# Fitting an antibody to a Hamiltosporidium Sm-like protein

A surface built mostly of strands, with exposed hydrophobic side chains scattered among acids and lysines, poses a chemical problem: a binder has to cover the nonpolar patches without leaving nearby charges stripped of water and unpaired. Here that surface belonged to the putative U6 snRNA-associated Sm-like protein of Hamiltosporidium, and the binder was an antibody Fv. All structures and binding outcomes below came from computation, with nothing measured by experiment.

Target sequence: MYPLTLIRISKGKNIEVELKNNDIYEGQLIECDLLMNMHLSTVVVKSLSKDPYFLEDCFLKGSVIKFVKLKENAMNKQEILEKRSQKNKVK

Starting design: VH: EVKLVESGGGLVKPGGSLKLSCAASGFTLSDYSMSWVRQTADKRLEWVASIFINGATKYSGSVKGRFTISRDIARNILYLQMSSLRSEDTAMYYCARGDKYTKALEYWGQGTLVTVSA VL: DVVVTQTPLSLPVSLGDQASISCRSSQSLLLGFGVIRLEWYLQKPGQSPKLLIYKASDRASGVPDRFSGSGSGTDFTLKISRVEAEDLGVYYCFQTYQTPYTFGGGTKLEIK

The two are predicted to dock like this:
Amino acid sequence: MYPLTLIRISKGKNIEVELKNNDIYEGQLIECDLLMNMHLSTVVVKSLSKDPYFLEDCFLKGSVIKFVKLKENAMNKQEILEKRSQKNKVK
Amino acid sequence: EVKLVESGGGLVKPGGSLKLSCAASGFTLSDYSMSWVRQTADKRLEWVASIFINGATKYSGSVKGRFTISRDIARNILYLQMSSLRSEDTAMYYCARGDKYTKALEYWGQGTLVTVSA
Amino acid sequence: DVVVTQTPLSLPVSLGDQASISCRSSQSLLLGFGVIRLEWYLQKPGQSPKLLIYKASDRASGVPDRFSGSGSGTDFTLKISRVEAEDLGVYYCFQTYQTPYTFGGGTKLEIK
């Protein structure tokens, strides 16, 4: 299972983060720690209650995140295969 | 190799217009934030405008409403459309590429000179 | 607007001297997760500006280790441990904490 690992290898890529309040943050992942706290840059915030707006940087605590949407072609498939191979060796 | 080459500078009268170009090579323009920075004769630097990877733009207060930053992704060219030019817009104009993570201006062109004079 | 103020405006040195340049911000440049949006640039005569330091203290690629940046919140310092002839020029601090992004007024490093 790779949910946090898949997110962390998406650094530099555009991702979509839905918060528990249903707002959607779409932007470039700059950093993600082990608690899923995130630094996003170049962010468009989409909300049902107001017009979309731009943030240069935003910092999200993992506790407010509902889920993260990653696109398959935004990930390096070679890095995913290497992570699986390393796990098999450790066992 | 990353390379930025500005062009389109020249002499223009107050109230006039000029369009600067920055030809980019060695990278895809839309993958990075891009900026225009100008330098006046007294060597002071001023950030002019930036365009982010998603196309959003920001301007300094001194140029907002008069200048437009844009890009042609197919040709890999950054632009600065300048209108209502004033004598204080006289400067060397640089384009610069921001780093993906830090936004620091890692690569600069050699600049193009704009002179606004009657 | 965030204002950054450099001192001194001119810094005469002898080759081999230690040099120190100050940059003070009108407000903290610290973002979340310890990210500091302060950079240092050098412009040598006849050249474009060149990045030296980002995040207040991290050297850019190819920058010699005689250059060091330090600082917290509002007060930042660039030090050159042993000045060489190729270090002469004008040094600028630059904040990207919030738009409008702003440069310091510059510090000219020159021979006594």

The prefixes H: and L: mark the binder's heavy and light chains, and unprefixed residues are the target's. Numbering runs sequentially along each chain, following no antibody scheme.

At the start, CDR-H2 lay against F54, T42 and Q28, while H:Y101 of CDR-H3 covered K11, G12 and I30. L:L31 and L:F33 met F59. H:K103 and L:R37 formed salt bridges with D57, and L:Y101 hydrogen-bonded to E56. Each round tested mutations on the parent, meaning the best design up to that point.

## Round 1: H:K58->R / L:G32->D

The way I see it, this pair was a predicted gain for binding. In CDR-H2, arginine rested against F54 as lysine had. In CDR-L1, aspartate packed against F59, which glycine had only grazed. H:I53 also reached N14, and H:N54 bonded to the E26 backbone, although some packing elsewhere was lost. A flat guanidinium group suits an aromatic neighbour, and aspartate offers more surface than glycine, so either mutation may have helped. Both passed into the new parent.

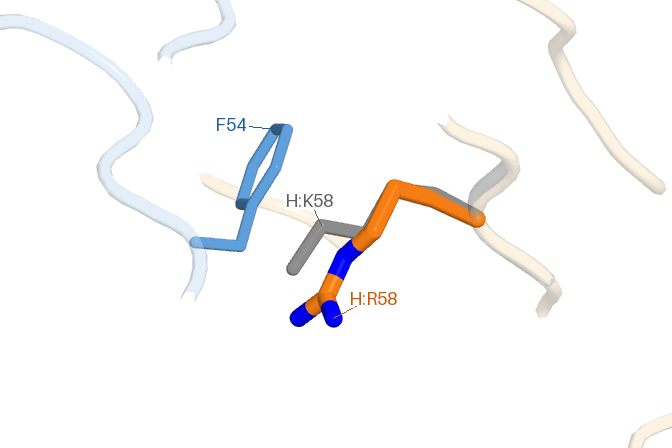
H:K58->R beside F54, with the old binder laid onto the new pose, the old side chain gray, the new one orange and the target blue. These views use one predicted model apiece and draw its polar contacts as dashes; the discussion ignores those that don't recur across predictions.

## Round 2: H:F52->L

The likely effect of H:F52->L was weaker predicted binding. Leucine still touched T42 and F54 from CDR-H2, but the pose shifted. H:R58 gained a salt bridge with E56, while H:N54 left E26 and H:I53 left N14. The ring may have been setting the position of the loop.

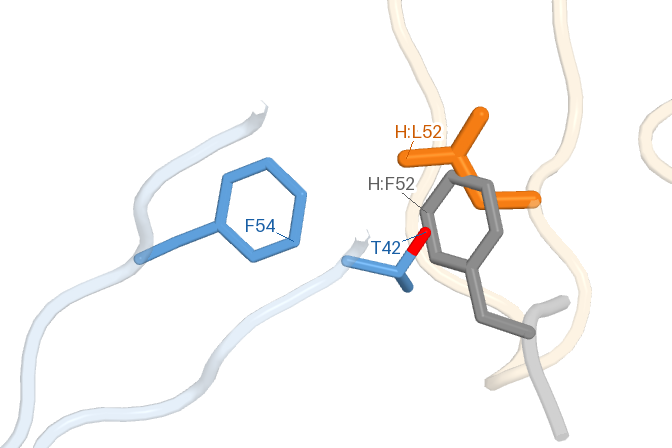
H:F52->L with target T42 and F54.

## Round 3: H:R58->H

The modelled interaction between the target and the H:R58->H variant suffered badly. Arginine had lain against F54, whereas histidine gave no reliable binding arrangement. Shorter and mostly uncharged, it perhaps lacked the reach or charge shared by lysine and arginine.

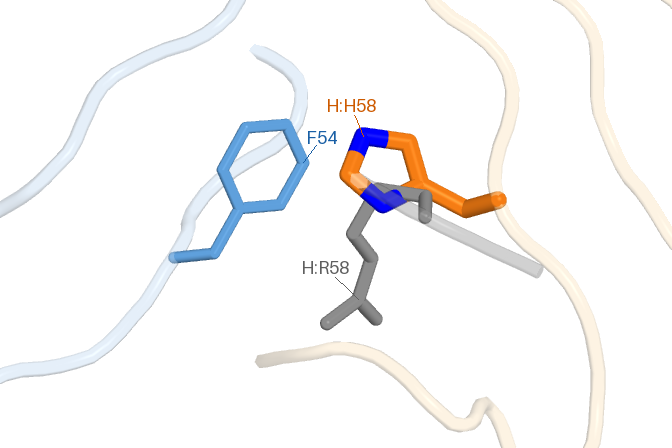
H:R58->H with target F54.

## Round 4: H:I53->K / L:D32->E

I read this pair as a large predicted loss for binding. In the parent, H:I53 touched K13, N14 and Q28, and L:D32 touched F59. The variant could not be placed with confidence. A lysine beside K13 might have been repelled, but the longer light-chain acid could also have contributed.

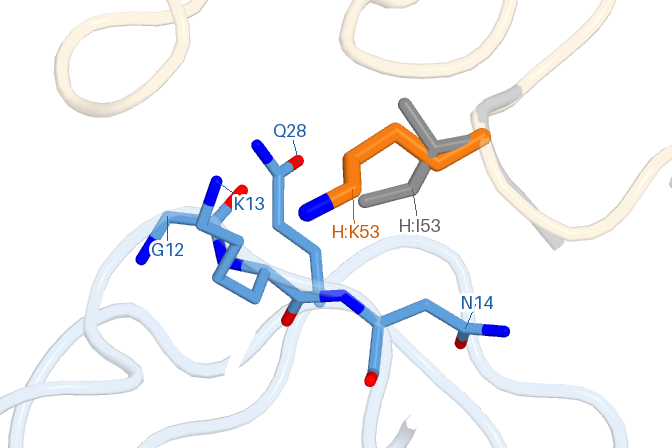
H:I53->K, laid onto the parent's pose, near G12, K13, N14 and Q28.

## Round 5: L:Y97->F

The expected effect of L:Y97->F was much weaker binding. This CDR-L3 tyrosine had only brushed E56 and D57, yet removing its hydroxyl left no convincing complex. Such faint contacts did not explain the result.

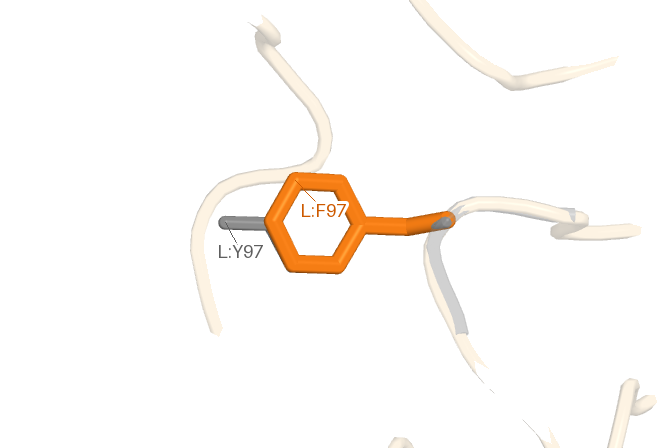
L:Y97->F, laid onto the parent's pose, with no target residue close enough to draw.

## Round 6: H:F52->L / L:Y101->F

The predicted interaction with this double variant suffered severely, and its placement was uncertain. The mutations removed the ring facing T42 and F54 and the hydroxyl of the CDR-L3 tyrosine that bonded to E56. Since the leucine alone had cost less, losing that hydroxyl probably added to the damage.

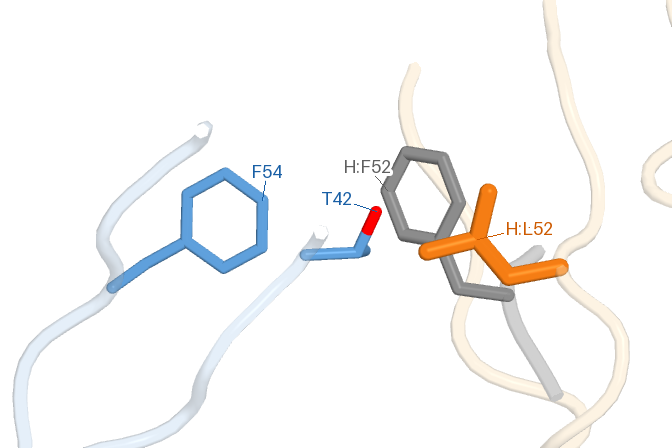
H:F52->L beside target T42 and F54.

## Round 7: H:R58->P

As I see it, H:R58->P was a heavy loss for predicted binding. The long side chain against F54 was gone, and no dependable pose emerged. Like histidine, proline offers less reach, and it may also have strained the backbone.

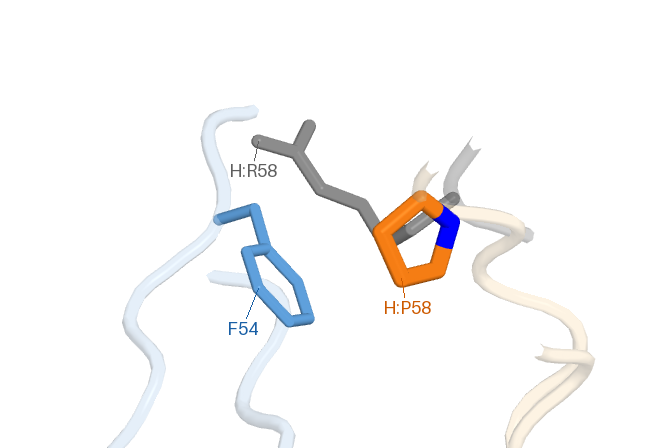
H:R58->P with target F54.

## Round 8: H:R58->Y / L:D32->L

The computed effect of this pair was far weaker binding. Uncharged side chains replaced the residues touching F54 and F59, and the binder found no well-defined position. Tyrosine and leucine are ordinarily good partners for phenylalanine, so the original charges or shapes presumably mattered at one site or both.

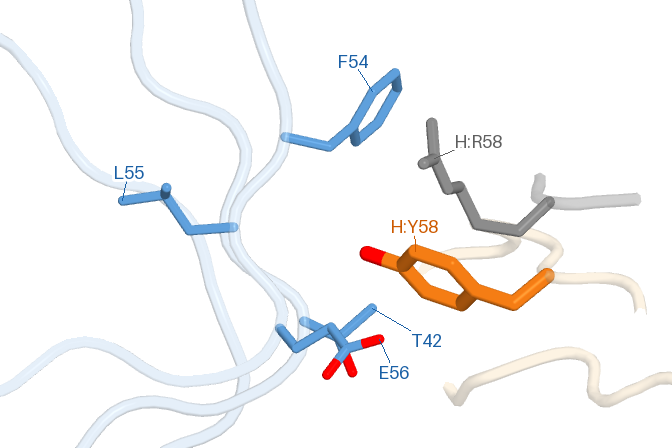
H:R58->Y with target T42, F54, L55 and E56.

## Round 9: H:I53->F / L:Y101->I

The modelled interaction with this variant suffered greatly. In a shifted pose, H:F53 kept N14 and Q28 but exchanged K13 for G27 and T42. L:I101 made no lasting contact where tyrosine had bonded to E56, and H:K100 lost its backbone bond to Q28. Either the added bulk or the missing tyrosine could have unsettled the fit.

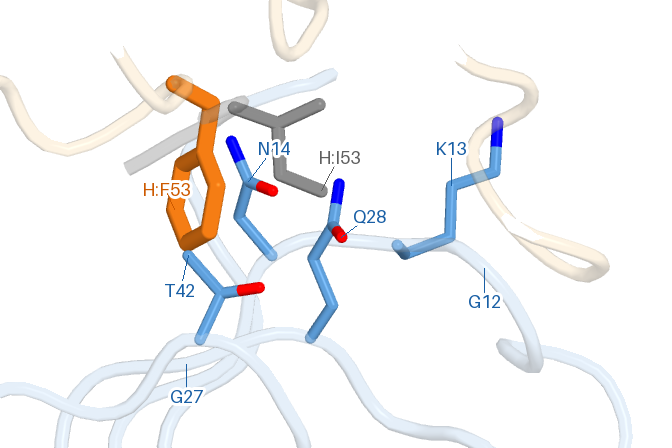
H:I53->F among target G12, K13, N14, G27, Q28 and T42.

## Round 10: L:T96->S

To my eye, L:T96->S was a predicted loss for binding. Threonine in CDR-L3 had just skimmed E56, while serine held no steady contact and the binder adopted a different pose. So marginal a contact hardly explained this, though the smaller residue may have supported the loop less well.

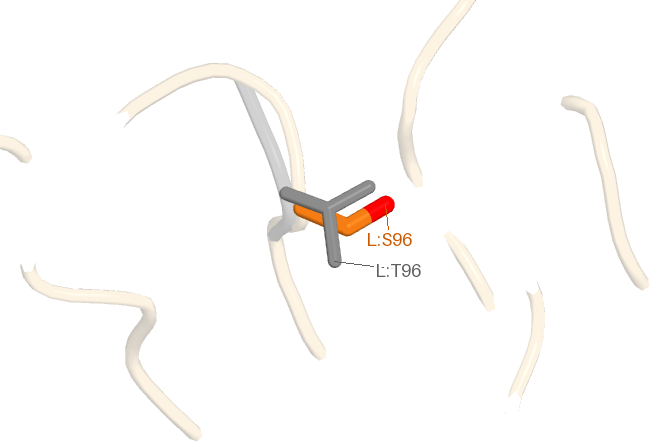
L:T96->S, with the old binder laid onto the new pose and no target residue within drawing range.

## Round 11: L:Y101->R

The likely effect of L:Y101->R was a steep fall in predicted binding. Tyrosine had both leaned on E56 and hydrogen-bonded to it, whereas arginine yielded no trustworthy arrangement. An opposite charge was apparently no substitute for the tyrosine's geometry.

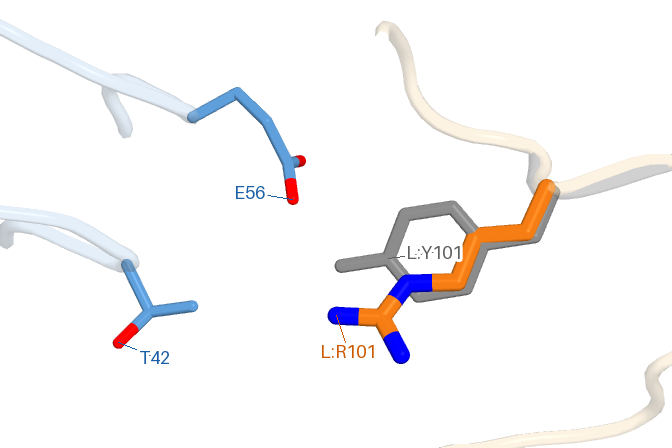
L:Y101->R, laid onto the parent's pose, near T42 and E56.

## Round 12: H:N54->L / L:T99->D

The computed interaction with this variant suffered heavily, leaving its pose unresolved. H:N54 had bonded to the backbones of E26 and T42, which a leucine side chain cannot do. In CDR-L3, the L:T99 backbone had bonded to E56, so aspartate probably brought like charges together. Either problem might have sufficed.

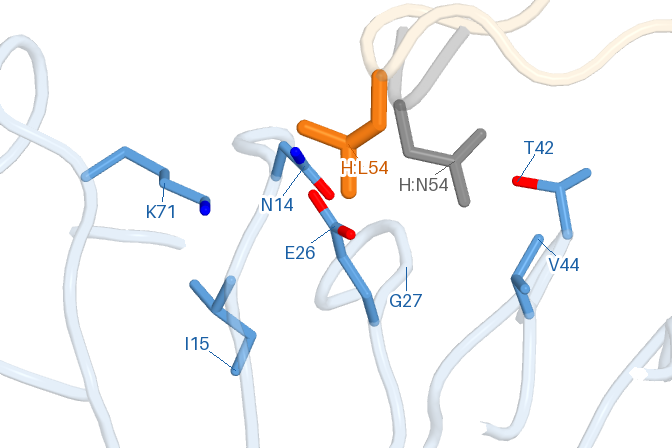
H:N54->L, laid onto the parent's pose, with neighbours including N14, E26, G27 and T42.

## Round 13: L:T96->E

The way I see it, L:T96->E was a non-event for predicted binding, and it was not carried forward. Glutamate, like threonine, scarcely met E56. H:K100 gained contact with G12, while H:K103 lost its salt bridge to D57. This peripheral position seemed to tolerate a longer side chain better than a smaller one.

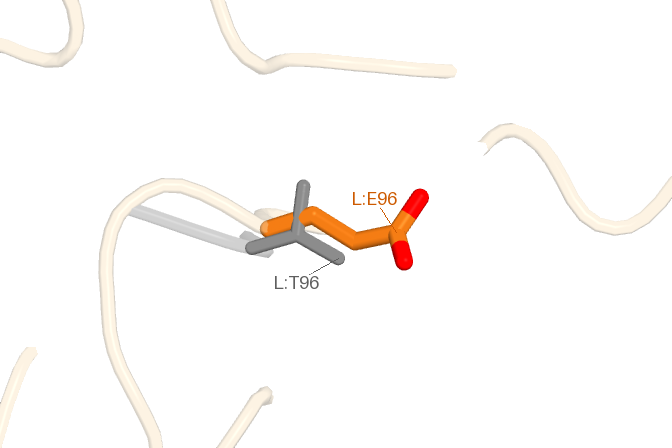
L:T96->E, with no target residue near enough to show.

## Round 14: H:N54->S / L:T96->S

The expected effect of this pair was weaker binding. In a changed pose, H:S54 bonded to T42 but lacked asparagine's hold on E26, and L:S96 lost the faint touch on E56. The light-chain mutation had already been unfavourable alone, so the shorter heavy-chain residue could not be singled out.

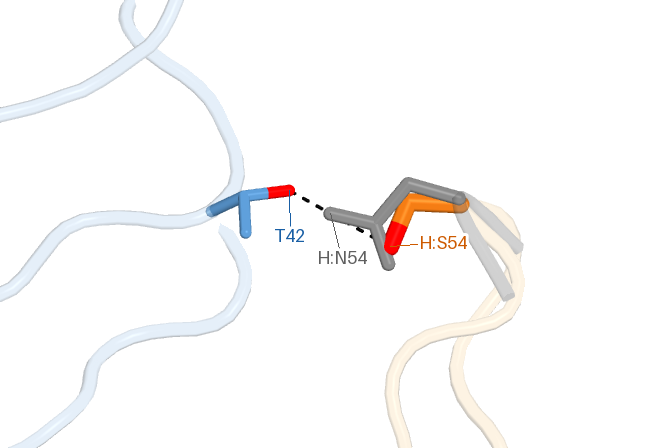
H:N54->S beside T42, with the old binder laid onto the new pose.

## Round 15: H:K100->Y

The predicted interaction between the target and the H:K100->Y variant benefited. This CDR-H3 lysine had made a backbone hydrogen bond to Q28, but its positive charge sat close to K13. Tyrosine instead spread across K11, G12, Q28 and I30, while neighbouring H:Y101 moved its contacts from K11 and G12 to I30. Relief of repulsion, perhaps aided by broader packing, was a plausible cause. This variant became the parent.

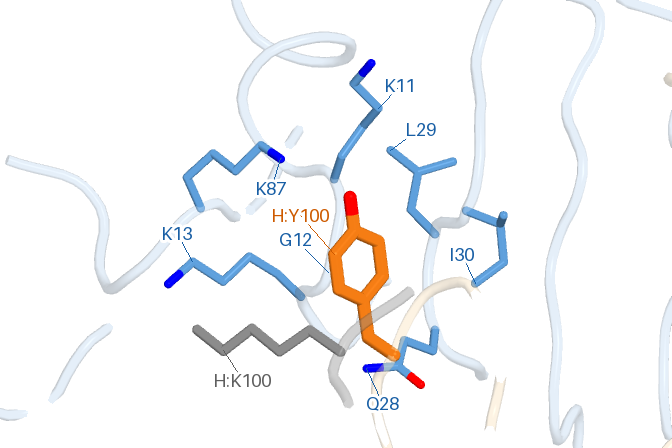
H:K100->Y with target residues including K11, G12, K13, Q28 and I30.

## Round 16: H:Y100->P / L:T99->S

I read this pair as making little difference to predicted binding, and the parent stayed. Proline covered less than tyrosine, touching G12, but restored the backbone bond to Q28, and H:Y101 returned to K11 and G12. L:S99 kept its backbone bond to E56 and added further hydrogen bonding there. Gains and losses may have cancelled. The result also fitted the idea that removing lysine's charge had mattered more than adding a ring.

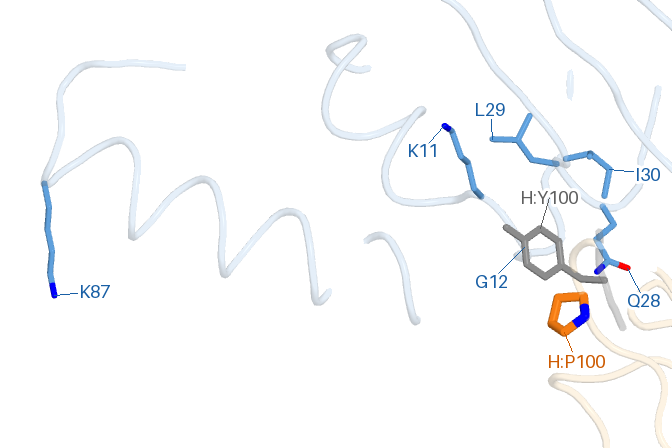
H:Y100->P with target residues including K11, G12, Q28 and I30.

## Round 17: H:F52->I

The computed effect of H:F52->I was much weaker binding. Phenylalanine had rested on T42 and F54, but isoleucine gave no credible pose. With leucine also unfavourable, this position appeared to need a broad, flat ring rather than hydrophobicity alone.

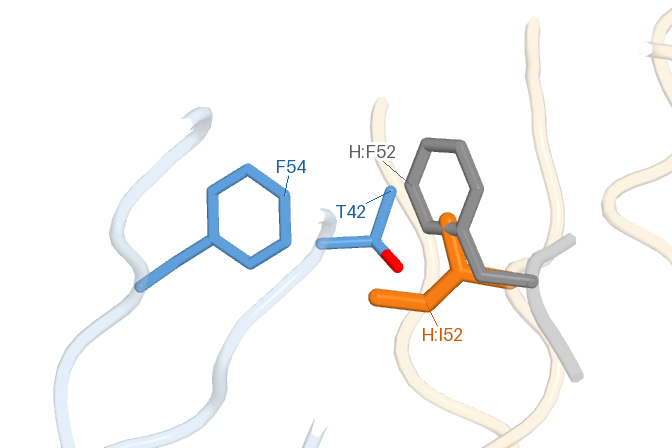
H:F52->I with target T42 and F54.

## Round 18: H:K103->R / L:V35->F

The modelled interaction with this variant benefited, and both mutations were kept. In CDR-H3, lysine had formed salt bridges with E56 and D57. Arginine retained the D57 bridge, lay against E56, and hydrogen-bonded to S41 and the E56 backbone, as suits a guanidinium group that donates in several directions. In CDR-L1, phenylalanine reached H39, where valine had made no stable contact. L:T99 gained a hydrogen bond to E56, while L:Y101 lost its contacts there. Neither mutation was tested alone, so the credit could not be divided.

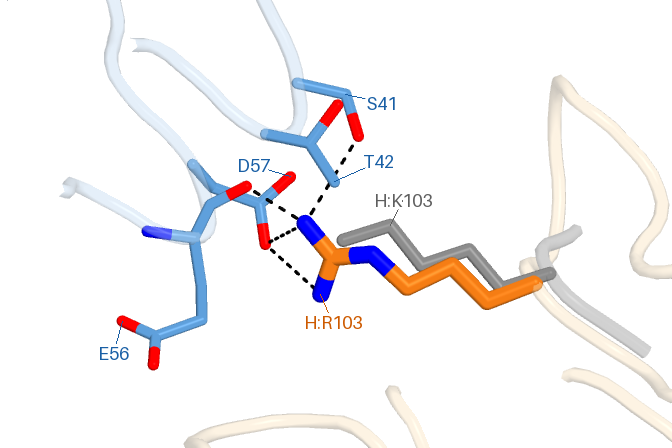
H:K103->R with target S41, T42, E56 and D57.

## The resulting design

The overall best came from round 18 and carried H:K58->R / H:K100->Y / H:K103->R / L:G32->D / L:V35->F. It was predicted to bind far better than the starting design, with a confidently modelled interface.

Final design: VH: EVKLVESGGGLVKPGGSLKLSCAASGFTLSDYSMSWVRQTADKRLEWVASIFINGATRYSGSVKGRFTISRDIARNILYLQMSSLRSEDTAMYYCARGDYYTRALEYWGQGTLVTVSA VL: DVVVTQTPLSLPVSLGDQASISCRSSQSLLLDFGFIRLEWYLQKPGQSPKLLIYKASDRASGVPDRFSGSGSGTDFTLKISRVEAEDLGVYYCFQTYQTPYTFGGGTKLEIK

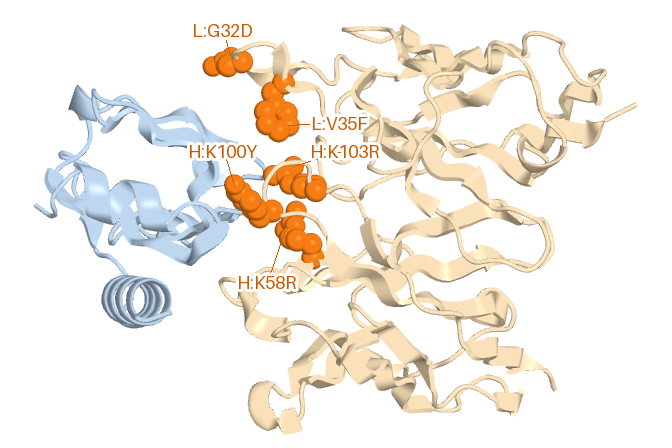
The whole final complex, with the target pale blue, the binder pale orange and side chains that differ from the start as orange spheres.

## What this target wants from a binder

In CDR-H2, the predictions favoured an aromatic ring at H:52 against T42 and F54, and a long, positive side chain at H:58 along F54. Between them, the best design kept isoleucine at H:53 and asparagine at H:54, whose amide could bond to the target's backbone.

Near K11 and K13, they favoured an uncharged residue at H:100, with tyrosine extending to I30. The acidic E56 and D57 were best served by arginines at H:103 and L:37 and a small hydroxyl-bearing residue at L:99. CDR-L1 completed the interface, with L:L31, L:D32 and L:F33 around F59 and an aromatic L:35 on H39. The gains at H:58, H:103, L:32 and L:35 rested on paired mutations.

The predictions argued against leucine or isoleucine at H:52, histidine or proline at H:58, serine at L:96, phenylalanine at L:97 and arginine at L:101. Even conservative mutations in CDR-L3 were costly, so a residue that hardly touched the target was not necessarily free to change.